Engineer: How does an antibody grip a patch that mixes aromatic rings, exposed backbone and positive charges? The target is an MmcQ/YjbR family DNA-binding protein from Actinomycetes, and the binder is an Fv.

Target: MITEDTARELALALPGAIEQDHHGFPSFRVNGRIFATLPQPDRLRAMLDEPEIRTAASEHPEACTEYYWGKRLACVEIDLAGTDAELVRDLLAQAWEHQAHR

Starting binder: VH: QVQLVQSGAEVKKPGSSVKVSCKASGGTFSNYAFNWVRQAPGQGLEWMGGIVVILDAKNYAQKFQGRVTITADKSTSTAYMELSSLRSEDTAVYYCARVELGTKPATDNAIVWGQGTTVTVSS VL: QSVLTQPPSASGTPGQRVTISCSGSSSNIEDNIMNWYQQLPGTAPKLLIYDNEKDNSGVPDRFSGSKSGTSASLAISGLQSEDEADYYCAALDPIEYSSVFGGGIKLTVL

Predicted starting complex, target first:
């Protein structure tokens, strides 16, 4: 398990990452693009592409869940109570890399 | 089956405000995101803004920033859109539409629309 | 402000294939999710295509969507008289939770 503060620190350690409010909850951005959000203290959302989302959920079902908007697969949701810093760091880096180079 | 029922037609004077309601029946209201879209007579669809209910997360189109307020009332399962400082150009049909959020894909329609609310702004 | 451009009208005869276009930029088409809506006169819009190319429930297979670069297309094969309607493309920002619509295209079935 990791805390909200640890997840925040891991996100902000990525090059050029900044924290901004996103509709009433924290978001983490690079080049103005969101790569992760904390909609709840124990829930982290990482903005991966569809293959990455499916892989994370398949490989780490105890911590990672596919998250949908209607029928669209939108992001991976990470349960901070069911994970560790290594996995969160890896997923945040993937999300950051996807958004930093768009 | 989930339905969205909007409030009735309104006639307003320039400078006043209008508040349109959108009541959801069925499903779990907290899992919804609502969008408000308007359509002036003979014209296309225009997105105004939206809300993610459980997060109270709101986003407004730049054109309407400062004039539009979008809210949700979980106790009545109703979303609201209020547009202030009305002008004749705000004469339109106003639609609410909702999408369900969650850990599984929606099984029915991806987006459900209300019937529309006609707002007429005349001097 | 992003602009999606659609021709104002199109026409076809029953049985033909019609392609309806939507033009924009990398910031509104290439980087975003494209949806297509059908609007019959006097009714609310109906979702046809979501996530660029996926048919919504109950939508006939003769409707198909595609996206390439800064352009999106809706194709209707085997055109039928009930396909006469207005068609809108929409770009959905999957991160900022925002949308923009094209100006719409009136399809007439001759």
């Amino acid at each position: 398990m990791i805390t909200e503060d640890t997840a925040r620190e891991l996100a902000l350690a990525l090059p050029g990452a900044i924290e901004q409010d996103h509709h009433g909850f924290p978001s983490f951005r690079v080049n103005g693009r969101i790569f992760a959000t904390l909609p709840q203290p124990d829930r982290l959302r990482a903005m991966l592409d569809e293959p990455e989302i499916r892989t994370a959920a398949s490989e780490h079902p105890e911590a990672c869940t596919e998250y949908y908007w209607g029928k669209r697969l939108a992001c991976v949701e990470i349960d901070l109570a069911g994970t560790d810093a290594e996995l969160v760091r890896d997923l945040l880096a993937q999300a950051w890399e996807h958004q930093a180079h768009r | 089956q989930v339905q969205l029922v909007q409030s009735g037609a309104e006639v307003k004077k320039p400078g006043s405000s209008v508040k349109v309601s959108c009541k959801a029946s069925g499903g779990t209201f907290s899992n919804y995101a609502f969008n408000w879209v308007r359509q002036a007579p003979g014209q296309g669809l225009e997105w105004m803004g939206g809300i993610v209910v459980i997060l109270d997360a709101k986003n407004y189109a730049q054109k309407f920033q400062g004039r539009v307020t979008i809210t949700a009332d979980k106790s009545t399962s109703t979303a609201y859109m209020e547009l202030s400082s009305l002008r004749s150009e705000d004469t339109a049909v106003y639609y609410c539409a909702r999408v369900e959020l969650g850990t599984k894909p929606a099984t029915d329609n991806a987006i459900v629309w209300g019937q529309g609310t006609t707002v007429t702004v005349s001097s | 402000q992003s602009v999606l451009t659609q021709p104002p009208s199109a026409s076809g005869t029953p049985g033909q294939r019609v392609t309806i276009s939507c033009s924009g930029s990398s910031s509104n088409i290439e980087d975003n999710i494209m949806n297509w809506y059908q609007q019959l006169p006097g009714t609310a819009p109906k979702l046809l295509i979501y996530d660029n190319e996926k048919d919504n429930s109950g939508v006939p297979d003769r409707f198909s969507g595609s996206k390439s670069g800064t352009s999106a297309s809706l194709a209707i094969s085997g055109l039928q008289s009930e396909d006469e309607a207005d068609y809108y493309c929409a770009a959905l920002d999957p991160i900022e939770y925002s949308s923009v619509f094209g100006g719409g295209i009136k399809l007439t079935v001759l």

Analyst: Every structure and binding outcome here is computed, not measured. Binder residues carry HC or LC for heavy or light chain, numbered sequentially along each; unprefixed residues are the target's. Initially, HC CDR3 follows Tyr67 through Lys71, HC CDR2 covers His23 and Phe25, and the LC reaches Arg29, Lys71 and Arg72. This design is our first reference.

Engineer: How do you rate HC leucine 55 to tryptophan?

Analyst: Neutral for binding, the prediction says. The indole keeps leucine's contacts with Phe25 and Pro39 and adds Arg45, while LC Tyr97 leaves His22. The extra bulk brings no apparent benefit, so leucine stays.

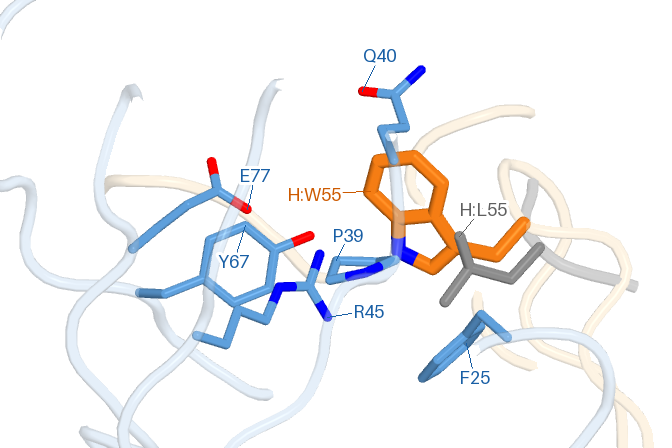
HC leucine 55 to tryptophan near Phe25, Pro39 and Arg45, with the old side chain gray, the new orange and target residues blue. Dashes in these pictures mark polar contacts in a single prediction; the text goes by what most predictions agree on, which may be fewer bonds.

Engineer: Is binding impaired by HC glycine 102 to valine with LC isoleucine 95 to leucine?

Analyst: Yes, predicted binding is severely impaired. In the reference, HC Gly102 hydrogen-bonds to Tyr68, backbone to backbone, while LC Ile95 bonds to His22 and rests against Ile34. The variant cannot be placed reliably on the target, so its contacts cannot tell us which substitution is responsible.

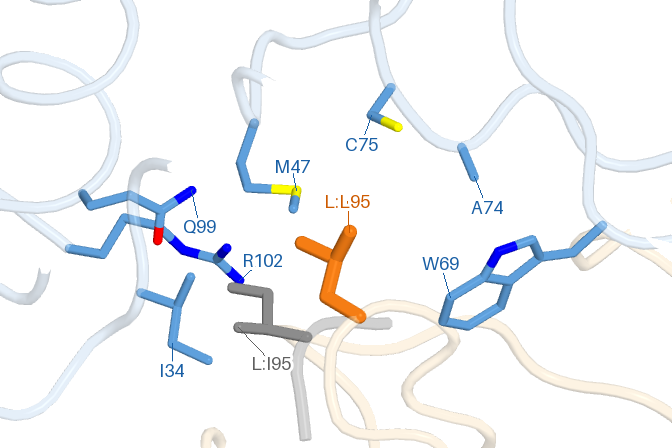
LC isoleucine 95 to leucine, overlaid on the reference pose, near Ile34 and Met47.

Engineer: Can HC alanine 106 to proline with LC lysine 54 to proline out-bind the reference?

Analyst: Yes, by a large predicted margin, and this becomes the reference. HC Pro106 lacks alanine's backbone hydrogen bond to Gly70 but lies against both Gly70 and Lys71. LC Lys54 only grazes Glu50, and its replacement has no lasting contact. Elsewhere, LC Asn32 gains a hydrogen bond to Arg72, and LC Ile33 and LC Tyr50 engage Trp69, although LC Ser57 releases Kys71's side of the interface and LC Tyr97 leaves His22. Proline may stiffen the loops in a useful shape, but neither substitution can be credited alone.

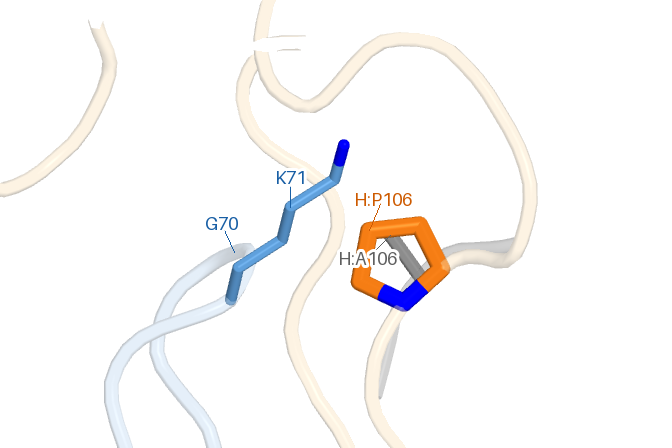
HC alanine 106 to proline beside Gly70 and Lys71.

Engineer: Does HC isoleucine 54 to glutamate weaken or strengthen the association?

Analyst: It strengthens the modelled association and joins both prolines in the reference. Isoleucine has no persistent contact, whereas glutamate brushes Gln40, Arg45 and Tyr67. A carboxylate plausibly suits this polar edge near an arginine, though no salt bridge appears.

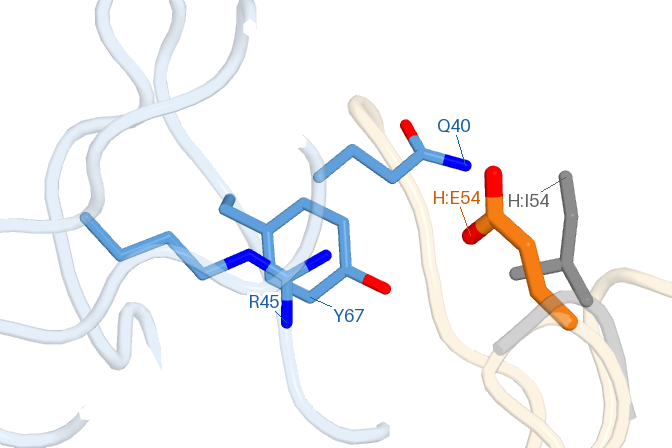
HC isoleucine 54 to glutamate near Gln40, Arg45 and Tyr67.

Engineer: True or false: LC asparagine 56 to glutamate would outperform the reference.

Analyst: False, they are predicted to tie. Either residue only skims Lys71. LC Asp31 gains a backbone hydrogen bond to Arg72, and LC Asp55 loses one to Lys71. Merely placing an acid near a lysine seems insufficient, and asparagine stays.

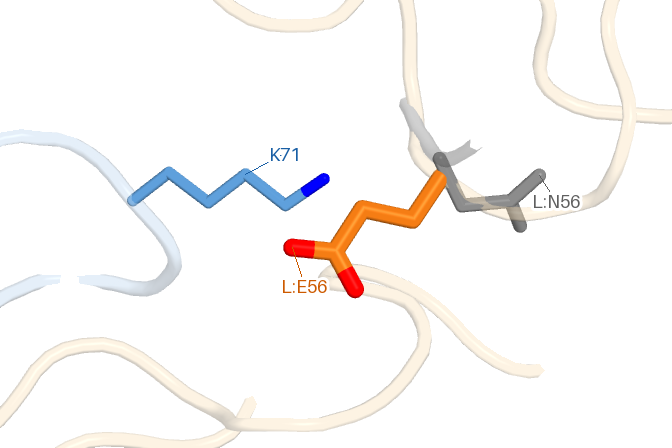
LC asparagine 56 to glutamate beside Lys71.

Engineer: Rate HC valine 99 to glycine together with HC proline 106 to glutamate.

Analyst: Harmful to predicted binding. Glycine gives up valine's packing against Trp69. Glutamate restores the backbone bond to Gly70 but lacks proline's contact with Lys71. LC Ile95 also leaves Met47, and LC Glu96 loses its salt bridge to Arg29. Lost packing at either substituted position could contribute.

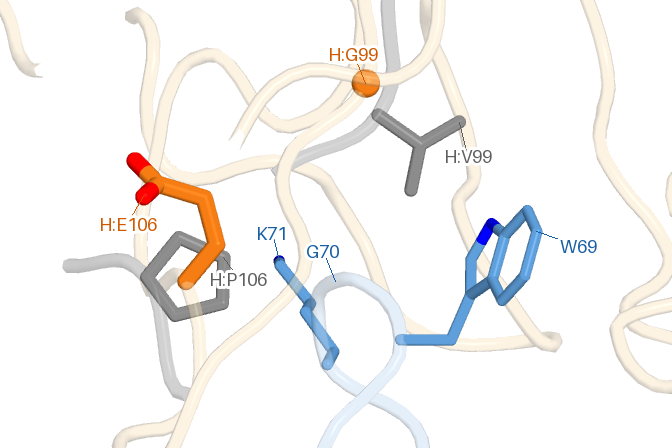
HC valine 99 to glycine and HC proline 106 to glutamate, with Trp69, Gly70 and Lys71.

Engineer: Does binding suffer with HC alanine 57 to serine plus HC valine 99 to phenylalanine?

Analyst: Yes, it is expected to suffer greatly. Serine trades alanine's packing on His23 for a hydrogen bond to that residue's backbone. Phenylalanine still meets Trp69, but HC Ala33 and LC Ile33 no longer do, suggesting that the larger ring disturbs the pocket. Hydrogen bonding to Lys71 shifts from LC Asp55 to LC Pro54 and LC Asn56.

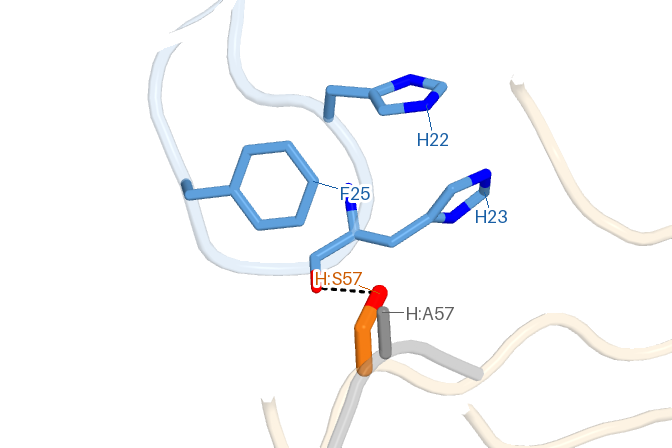
HC alanine 57 to serine near His22, His23 and Phe25.

Engineer: Can HC valine 99 to phenylalanine alone out-bind the reference?

Analyst: No, its predicted binding falls short. Here phenylalanine loses valine's hold on Trp69 and just grazes Gly70, with the same changes among its neighbors. Valine seems the size this pocket accommodates. The drop is smaller than with HC Ser57 present, so serine probably adds its own cost in that pair.

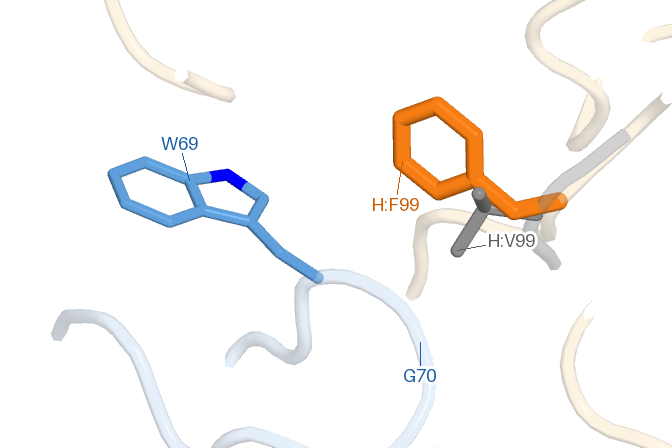
HC valine 99 to phenylalanine beside Trp69 and Gly70.

Engineer: Is the association stronger or weaker with HC lysine 104 to valine?

Analyst: Neither, as modelled. Both side chains scarcely reach Tyr68, which may explain why removing the charge matters so little. The reference stands.

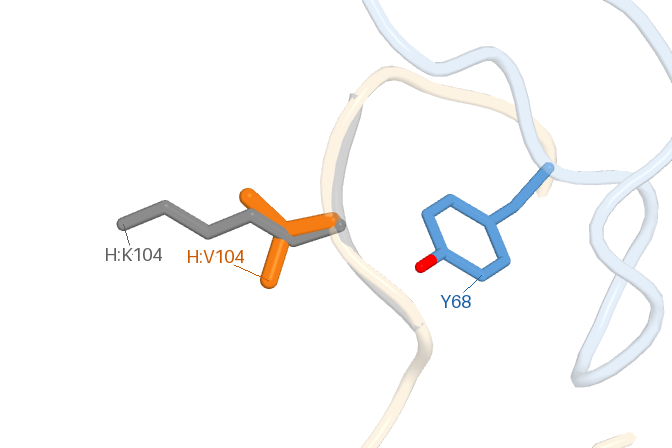
HC lysine 104 to valine near Tyr68.

Engineer: True or false: HC proline 105 to phenylalanine with LC aspartate 31 to isoleucine would beat the reference.

Analyst: False, the computed result is a tie. Phenylalanine keeps proline's contact with Tyr68 and adds Lys71. Isoleucine replaces a salt bridge to Arg102 with packing, and its backbone bonds to Arg72. Gains and losses may cancel, or both substitutions may be neutral; neither is kept.

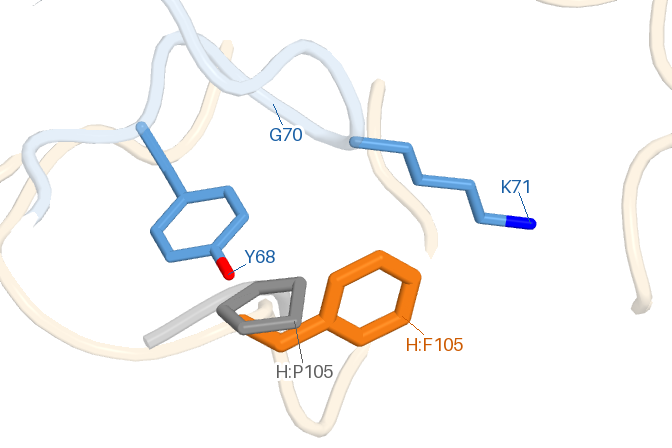
HC proline 105 to phenylalanine with Tyr68, Gly70 and Lys71.

Engineer: What is your rating for LC aspartate 55 to tyrosine?

Analyst: Harmful, by prediction. The backbone hydrogen bond to Lys71 survives, but ring packing replaces the salt bridge to that lysine. HC Ala110 gains contact with Gly70, apparently too little to make up for the lost charge pair.

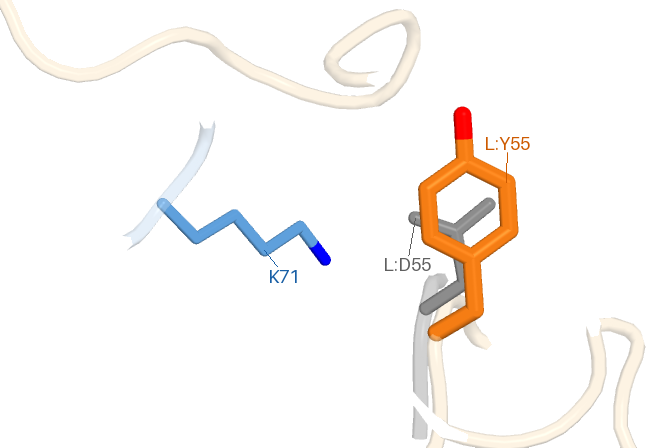
LC aspartate 55 to tyrosine beside Lys71.

Engineer: Is binding impaired by HC glycine 102 to tryptophan with LC glutamate 96 to tyrosine?

Analyst: Yes, modelled binding is impaired. Tryptophan preserves glycine's backbone bond to Tyr68. Tyrosine lies against His22 and Ile34 and bonds to the Ile34 backbone, but forfeits glutamate's salt bridge to Arg29 and backbone bond to His23. Those losses are a plausible cause, though tryptophan's share is unresolved.

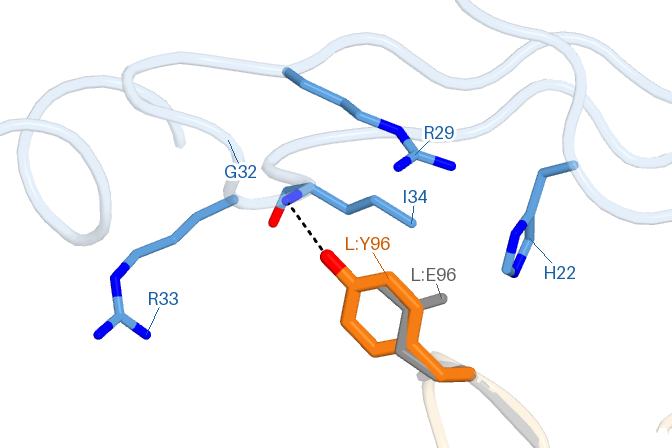
LC glutamate 96 to tyrosine near His22, Arg29 and Ile34.

Engineer: Can HC leucine 101 to valine bind better than the reference?

Analyst: No, it is predicted to tie, so leucine stays. Both residues nestle against Tyr67 and Trp69, suggesting that a shorter aliphatic side chain suffices.

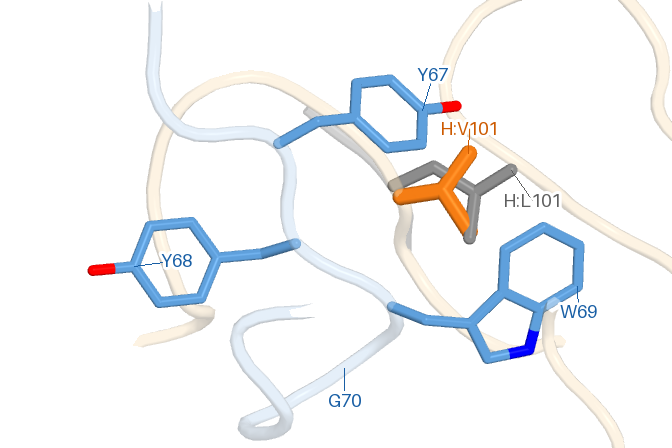
HC leucine 101 to valine beside Tyr67 and Trp69.

Engineer: Does HC alanine 110 to serine with LC asparagine 32 to tyrosine weaken or strengthen the association?

Analyst: Neither, in the prediction, and the reference holds. Serine only brushes Gly70 and Lys71, where alanine packs against Lys71, and LC Ile33 leaves Trp69. Tyrosine retains asparagine's bond to Arg72, presumably because the binder's backbone makes it.

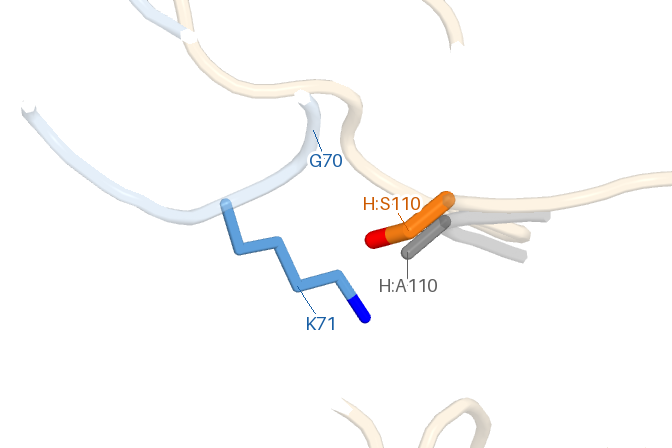
HC alanine 110 to serine near Gly70 and Lys71.

Engineer: True or false: LC tyrosine 50 to tryptophan would outperform the reference.

Analyst: False, a tie is expected, and tyrosine stays. At this framework position both rings cover Gly70 and Lys71. Tryptophan exchanges a hydrogen bond to the Trp69 backbone for packing on that residue, while LC Ile33 loses its own Trp69 contact. The trade appears even.

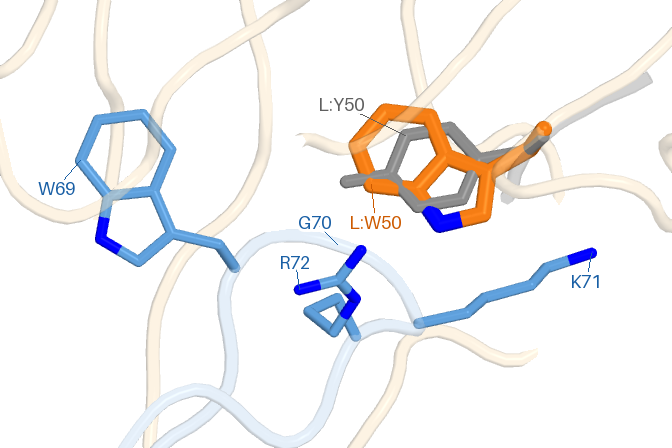
LC tyrosine 50 to tryptophan with Trp69, Gly70, Lys71 and Arg72.

Engineer: Which design comes out best overall?

Analyst: The one carrying HC isoleucine 54 to glutamate, HC alanine 106 to proline and LC lysine 54 to proline. Its predicted binding is far better than the starting design's, and its interface is modelled with confidence.

Final binder: VH: QVQLVQSGAEVKKPGSSVKVSCKASGGTFSNYAFNWVRQAPGQGLEWMGGIVVELDAKNYAQKFQGRVTITADKSTSTAYMELSSLRSEDTAVYYCARVELGTKPPTDNAIVWGQGTTVTVSS VL: QSVLTQPPSASGTPGQRVTISCSGSSSNIEDNIMNWYQQLPGTAPKLLIYDNEPDNSGVPDRFSGSKSGTSASLAISGLQSEDEADYYCAALDPIEYSSVFGGGIKLTVL

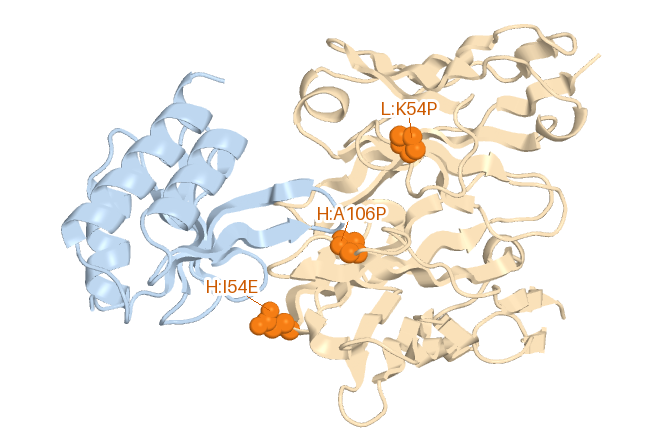
The final complex, with the target pale blue, the binder pale orange and side chains that differ from the start as orange spheres.

Engineer: What does this target want from a binder?

Analyst: The predictions favor a snug nonpolar pocket around Trp69, including HC Ala33, HC Val99 and leucine or valine at HC 101. Backbone bonds from HC Glu100 and HC Gly102 hold Gly70 and Tyr68, while HC Leu55 and HC Ala57 cover Phe25 and His23. They also favor the prolines at HC 106 and LC 54 as a pair, and acids facing particular basic residues: LC Asp55 at Lys71, HC Glu54 near Arg45 and probably LC Glu96 at Arg29.

They argue against phenylalanine at HC 99 and tyrosine at LC 55 and, on evidence from paired substitutions only, against glycine at HC 99, serine at HC 57 or replacing HC Gly102. Tryptophan at HC 55 or LC 50 is tolerated but brings no predicted gain.